# Editing a minibinder against a Pseudomonas DNA-binding protein

The target is a DNA-binding protein from Pseudomonas, possibly a single domain of it. The site is a largely polar patch of helices and loops near its N-terminus, which a 92-residue helical minibinder meets mainly through its fourth helix, with help from its first helix and the following loop.

Target sequence: MSIQDGFAAALRWIRVTKELTQKDVSGTVAASHVSQLEAGKTSPTVKVAGDLALALGLSPSALLAAAAASDLGATPRAVLMQAIDDLERLGLIDMVPPASAQSTDSPHPTSARAALTRSQVQELKKRGLTQVQVARDLGVPRSTVQRHWR

Starting binder: SDEELVRALYETLLEVLSDVKKNDPYLMEDEETGRKIVESGKAIYLQVAAIAVAAGMEIEEAKNFLRTELYEAIYELNIEYQERQRRRAARQ

All structures and changes in binding described here are computed predictions, unconfirmed by measurement. Each round edits the working design, the best so far, and is compared with it. Edited positions always belong to the binder.

## Round 1: Y71F

Y71, on helix 4, lies against the target's S32, H33 and Q36. With phenylalanine there, the design ranks higher and becomes the working design.

F71 keeps the same partners, so the ring seems to suffice, and dropping the hydroxyl may spare the cost of burying a polar group. Elsewhere, binder E15 gains a salt bridge to target K41 and binder R67 a hydrogen bond to target Q36, while binder T68 loses its bond to the target's S43 backbone.

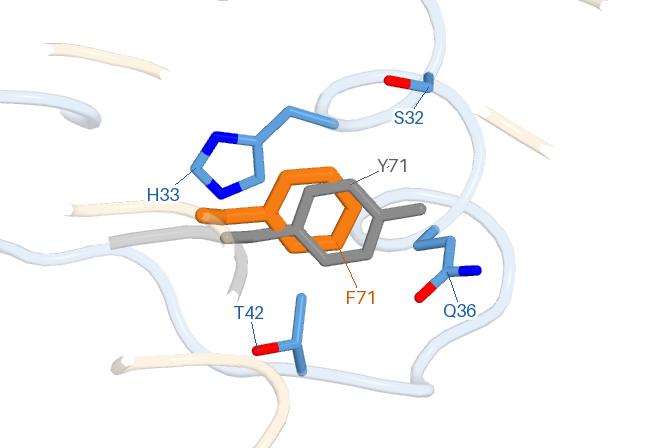
Y71F beside target S32, H33 and Q36, with the old side chain gray, the new one orange and target residues blue. Dashes in these pictures mark polar contacts in a single prediction; some don't hold up in repeat predictions, and the text doesn't count them.

## Round 2: N64F

N64, earlier on helix 4, hydrogen-bonds to the target's Q4. Making it phenylalanine leaves predicted affinity about level, and the edit is not kept.

The ring spreads over target Q4, K41, T42 and S43, but the pose shifts and the E15 salt bridge goes. The gains and losses may simply cancel.

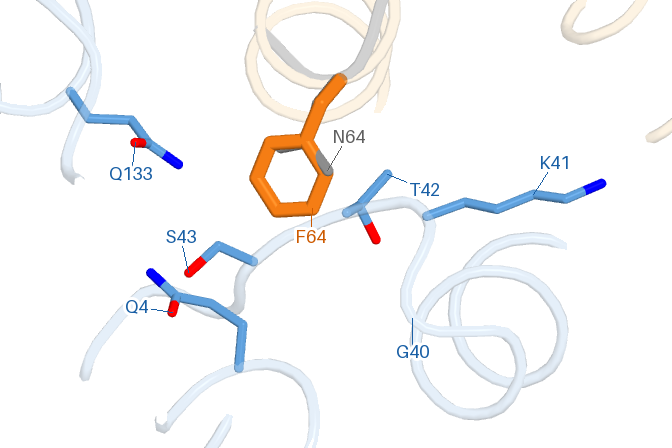
N64F near target Q4 and G40 to S43, with the old binder overlaid on the new pose.

## Round 3: Y75A

Y75, on helix 4, rests on the target's T28, V29, K47, V48 and D51 and hydrogen-bonds to D51. Cut back to alanine, the variant scores far below the working design.

No reliable pose emerges. Tyrosine looks like an anchor here: its ring covers the valines and its hydroxyl meets a carboxylate, and a methyl group can do neither.

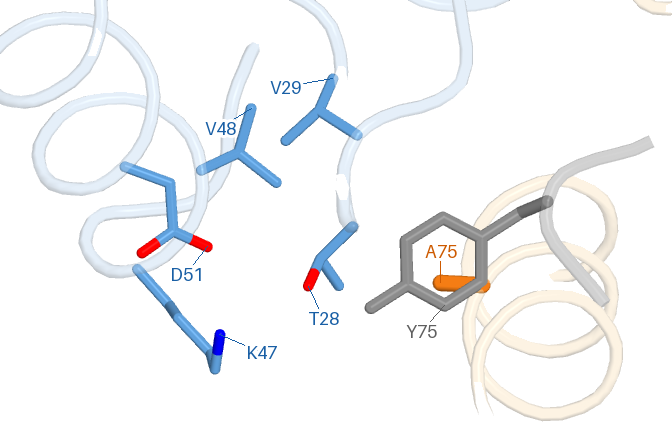
Y75A among target T28, V29, K47, V48 and D51.

## Round 4: Q47R and N64F

The binder's Q47, on helix 3, has no lasting contact with the target, while N64 bonds to target Q4. Together, these edits are predicted to boost binding, and both carry forward.

F64 again covers target Q4 and K41 to S43. The E15 bridge again goes, but this time T68 recovers its bond to the target's S43 backbone. Since N64F alone is neutral, Q47R appears to matter, by itself or with the ring. R47 makes no steady contact, so the interface does not show how.

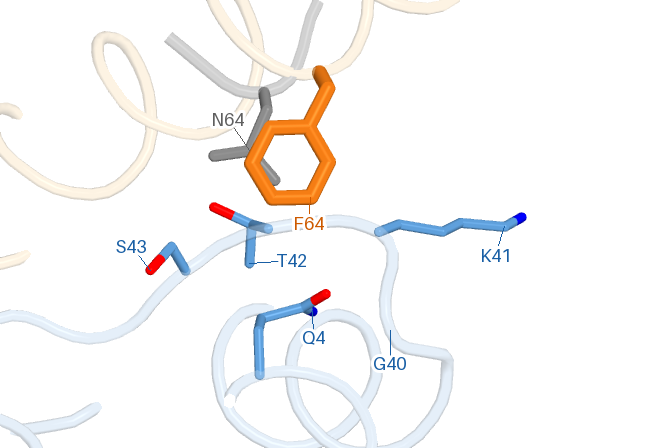
N64F against target Q4, K41, T42 and S43.

## Round 5: N23D, L27E and I79N

N23, on helix 1, touches target S32; L27, on helix 2, grazes target A30; and I79, on helix 4, sits on target T28. Predicted affinity falls sharply with these substitutions, which are discarded.

The binder finds no convincing placement. Added acids near its own D24 may repel one another, and losing nonpolar side chains could loosen the fold or the interface, but no single edit can be blamed.

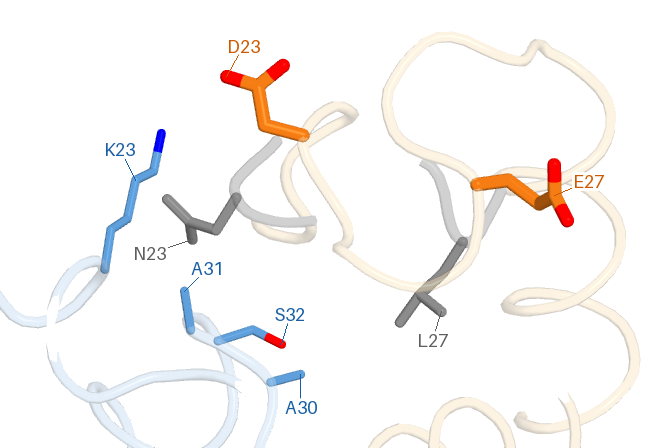
N23D and L27E near target A30, A31 and S32, with the variant placed in the earlier design's pose.

## Round 6: F64H and F71W

F64 covers the target's Q4 and K41 to S43, and F71 its S32, H33 and Q36. The double variant ranks lower, so both phenylalanines stay.

H64 reaches only target Q4, whereas W71 keeps the old partners and adds T42. The T68 bond to target S43 disappears, as does Y75's packing against target D51. Either thinner coverage at 64 or a bulky indole nudging the helix could be responsible.

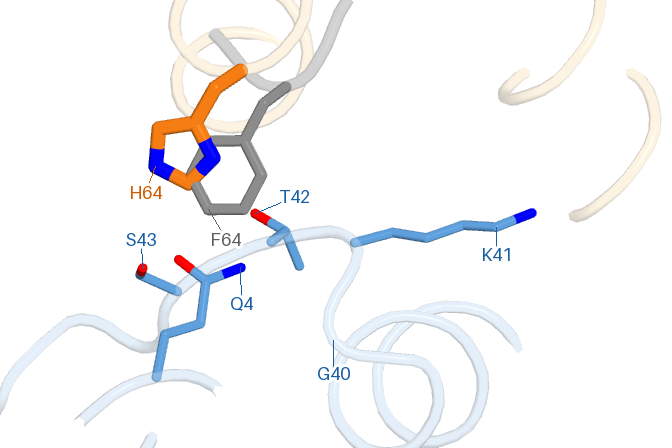
F64H beside target Q4 and G40 to S43.

## Round 7: D24W, Y26M and F71M

D24, in the loop after helix 1, touches target A30 and A31 and hydrogen-bonds to the A31 and S32 backbone and the S32 side chain. Y26, on helix 2, brushes target A30, and F71 lies on target S32, H33 and Q36. This set scores far below the working design and is dropped.

The complex cannot be modelled with confidence. Aspartate is well suited to capping exposed backbone amides at the start of a helix, which tryptophan cannot do. That is a plausible cause, though two binder rings are lost as well.

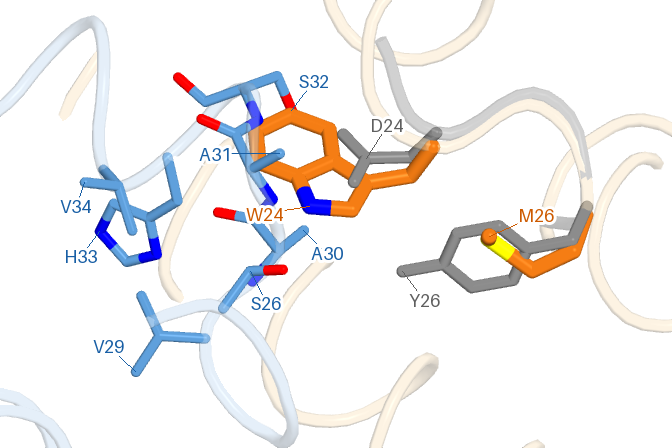
D24W and Y26M near target A30, A31 and S32, with the variant superposed on the earlier design's pose.

## Round 8: E72D and Q85E

On helix 4, E72 only skims target T45, and Q85 has no regular partner. The variant ranks about the same, leaving the working design unchanged.

D72 still skims T45 and E85 stays clear of the target. Both positions seem peripheral enough to tolerate conservative changes.

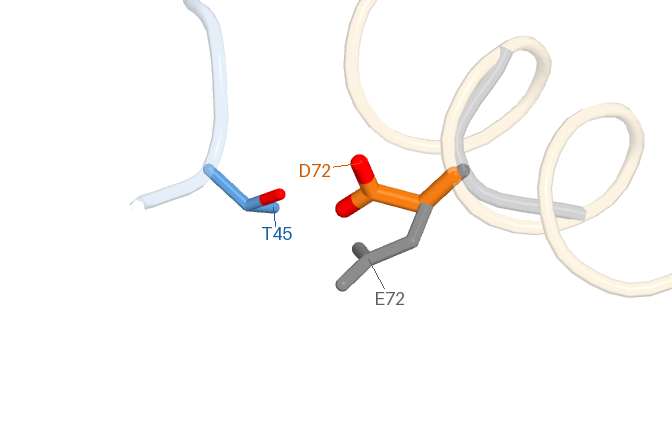
E72D next to target T45.

## Round 9: R67Y, F71H and Q82S

R67, on helix 4, leans on target K41, putting two positive charges close together. F71 covers target S32, H33 and Q36, and Q82 bonds to the target's G27 backbone. The combination is predicted to diminish binding greatly and is not retained.

Y67 packs against target Q36 and K41, but H71 lets go of S32, S82 no longer holds the target, and T68 loses its S43 bond. Any relief of charge repulsion is presumably outweighed by these losses along the helix.

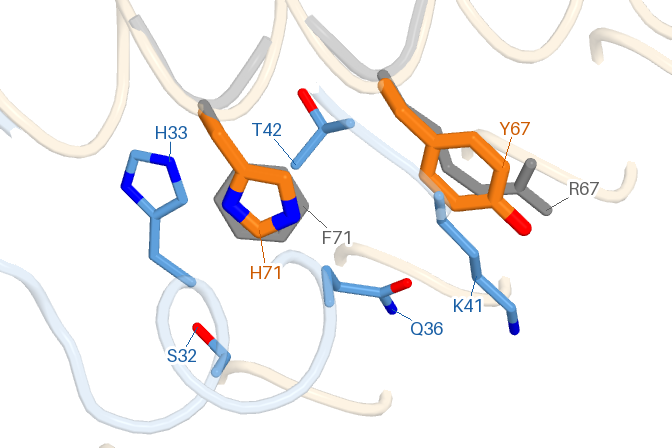
F71H and R67Y with target S32, H33, Q36, K41 and T42.

## Round 10: L27D, F64Y and I79L

L27 lightly touches target A30, F64 spans target Q4 and K41 to S43, and I79 contacts target T28. Predicted affinity falls, and the working design stands.

D27 leaves the interface, while L79 still meets T28. Y64 gives up Q4 and hydrogen-bonds to the side chain and backbone of target S43, as T68 loses its own bond there. The tyrosine may just displace an existing partner, and the aspartate may carry a separate cost.

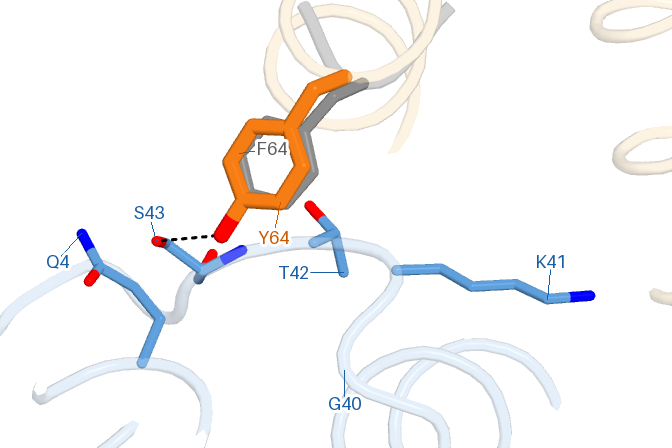
F64Y near target Q4, K41, T42 and S43.

## Round 11: D19E, V20T and Y75K

On helix 1, D19 hydrogen-bonds to target Q36 and V20 grazes target S32. Y75 sits on the target's T28, V29 and V48, bonding to K47 and D51. With these edits the design ranks far lower and is set aside.

No dependable pose is found. Lysine might pair with target D51, but it lacks a ring and brings positive charge near target K47. Given Y75A, losing the tyrosine could be enough, though the helix 1 edits may contribute.

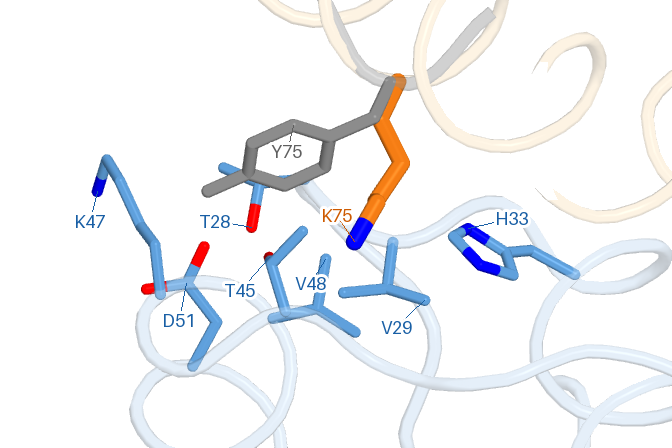
Y75K near target T28, V29, K47, V48 and D51, with the variant set in the earlier design's pose.

## Round 12: D24E, F71L and I79V

D24 grips the target's A30 to S32, F71 lies over its S32, H33 and Q36, and I79 touches its T28. Predicted affinity drops steeply, and none of the edits is kept.

E24 preserves the hydrogen bonds but stops packing on target A31. L71 trades target S32 for T42, V79 stays on T28, and T68's bond to S43 breaks. Each swap is chemically mild, which suggests that reach and shape matter here as well as side-chain class.

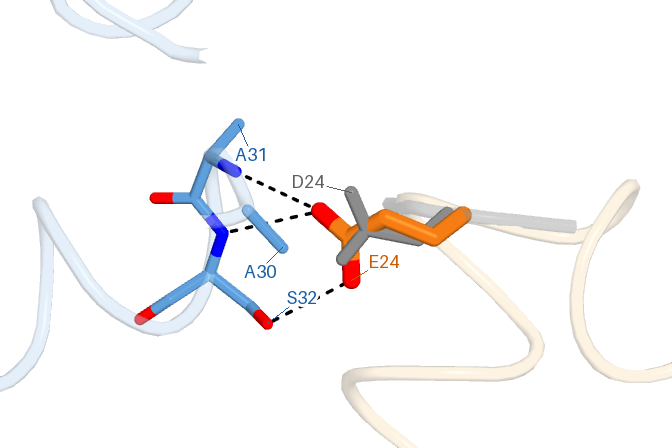
D24E at target A30, A31 and S32, with the old binder overlaid on the new pose.

## Round 13: D19T and F64L

D19 bonds to target Q36, and F64 lies across target Q4 and K41 to S43. This pair scores far below the working design, which remains in place.

The docking becomes uncertain. Threonine may be too short to reach Q36, and leucine offers less flat surface than a ring. Position 64 has already managed with asparagine, so suspicion leans toward D19T, without proof.

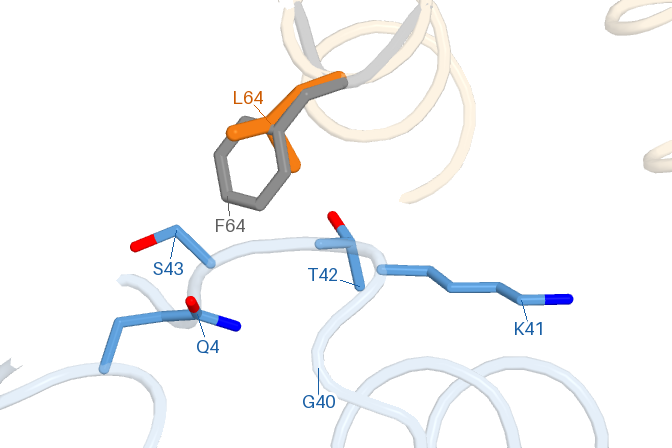
F64L near target Q4 and G40 to S43, with the variant placed in the earlier design's pose.

## Round 14: D24E and R67D

D24 holds the target's A31 and S32 backbone, and R67 abuts the like-charged target K41. The edits are predicted to diminish binding severely and are dropped.

There is no trustworthy pose to inspect. An acid facing K41 looks attractive, but aspartate is short and favors helices poorly. D24E also features in the steep fall of round 12, although it is isolated in neither case.

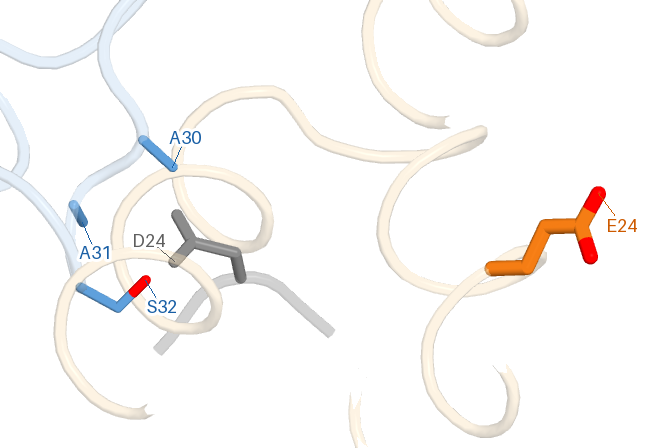
D24E by target A30, A31 and S32, with the variant superposed on the earlier design's pose.

## Round 15: R67Q and E72D

R67 presses against target K41, and E72 just reaches target T45. Predicted affinity holds roughly steady, so the working design is unchanged.

Q67 only brushes target Q36, K41 and T42, and D72 remains marginal. Glutamine removes the repulsion but also gives up packing, perhaps an even trade.

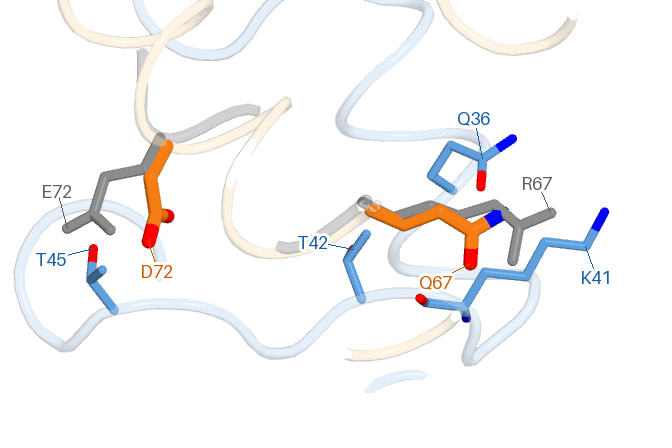
R67Q and E72D facing target Q36, K41, T42 and T45.

## Round 16: R67M, E72D and Y81R

R67 lies on target K41, E72 grazes target T45, and Y81, further along helix 4, has no steady target contact. The variant ranks higher and takes over as the working design, with all three edits.

M67 packs against target Q36, K41 and T42. D72 stays marginal, R81 gains no partner, and binder Q82 moves its hydrogen bond from target G27 to T28. Methionine plausibly keeps arginine's long nonpolar reach without its charge. E72D has appeared in two neutral rounds, but the contributions of R67M and Y81R cannot be separated.

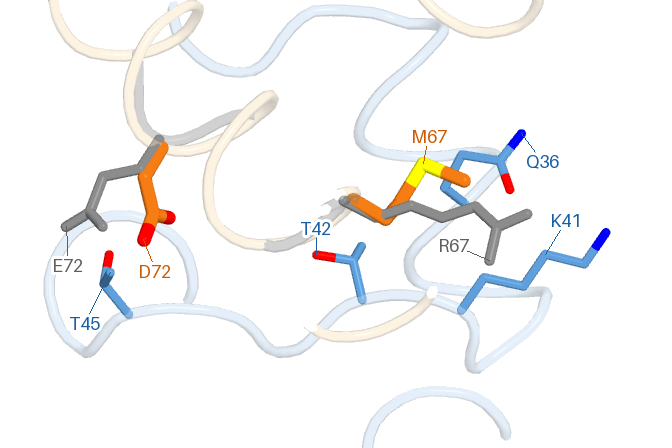
R67M and E72D facing target Q36, K41, T42 and T45.

## Round 17: F64I and F71Y

F64 covers target Q4 and K41 to S43, while F71 rests on target S32, H33 and Q36. The variant scores below the working design and is not adopted.

I64 touches only K41, and Y71 has the same partners as the phenylalanine. Both edits may cost something, since one shrinks the covered surface and the other reverses round 1.

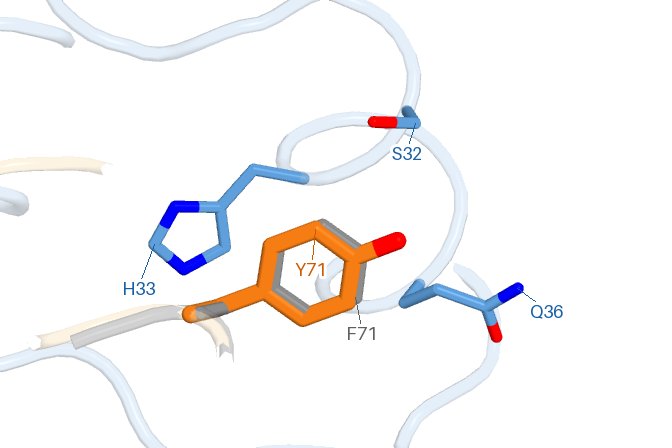
F71Y against target S32, H33 and Q36.

## What this target wants from a binder

The best design overall comes from round 16 and carries Q47R, N64F, R67M, Y71F, E72D and Y81R. It ranks far higher than the start, with a confidently predicted interface.

Final binder: SDEELVRALYETLLEVLSDVKKNDPYLMEDEETGRKIVESGKAIYLRVAAIAVAAGMEIEEAKFFLMTELFDAIYELNIERQERQRRRAARQ

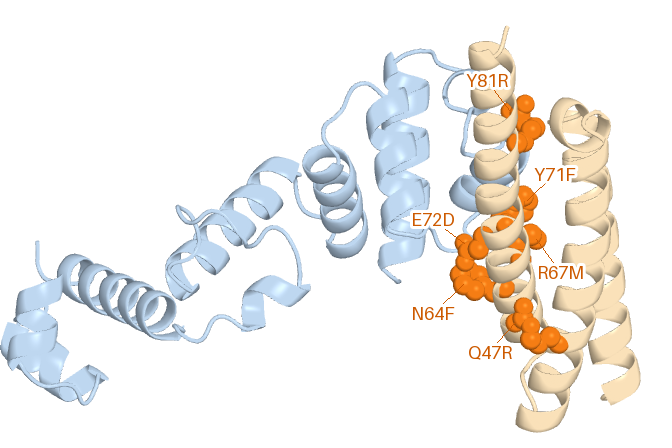
The final complex, with the target pale blue, the binder pale orange and side chains that differ from the start as orange spheres.

The predictions favor a stripe of large, uncharged side chains along binder helix 4. The clearest evidence is for tyrosine at 75, covering target V29 and V48 and bonding to D51, and for phenylalanine over tyrosine at 71, against target S32, H33 and Q36. Phenylalanine at 64 and methionine at 67 fit the target's K41 and T42 region, though each improves the ranking only alongside an arginine introduced away from the interface.

Around this stripe, the favored design places short polar groups on the target's backbone. Binder D24 binds target A31 and S32, T68 binds S43, and N78 binds G27 and T28, with I79 and Q82 also on T28. Binder D19 lies by target S32 in the final model, and position 72 accepts either acid.

The predictions argue against removing the ring at 75 and, less directly because the edits come in groups, against replacing D19, D24, L27 or either phenylalanine. A salt bridge from binder E15 to target K41 is a poor guide, since it appears in several lower-ranking variants. What the models favor is close-fitting nonpolar coverage with the backbone hydrogen bonds left intact.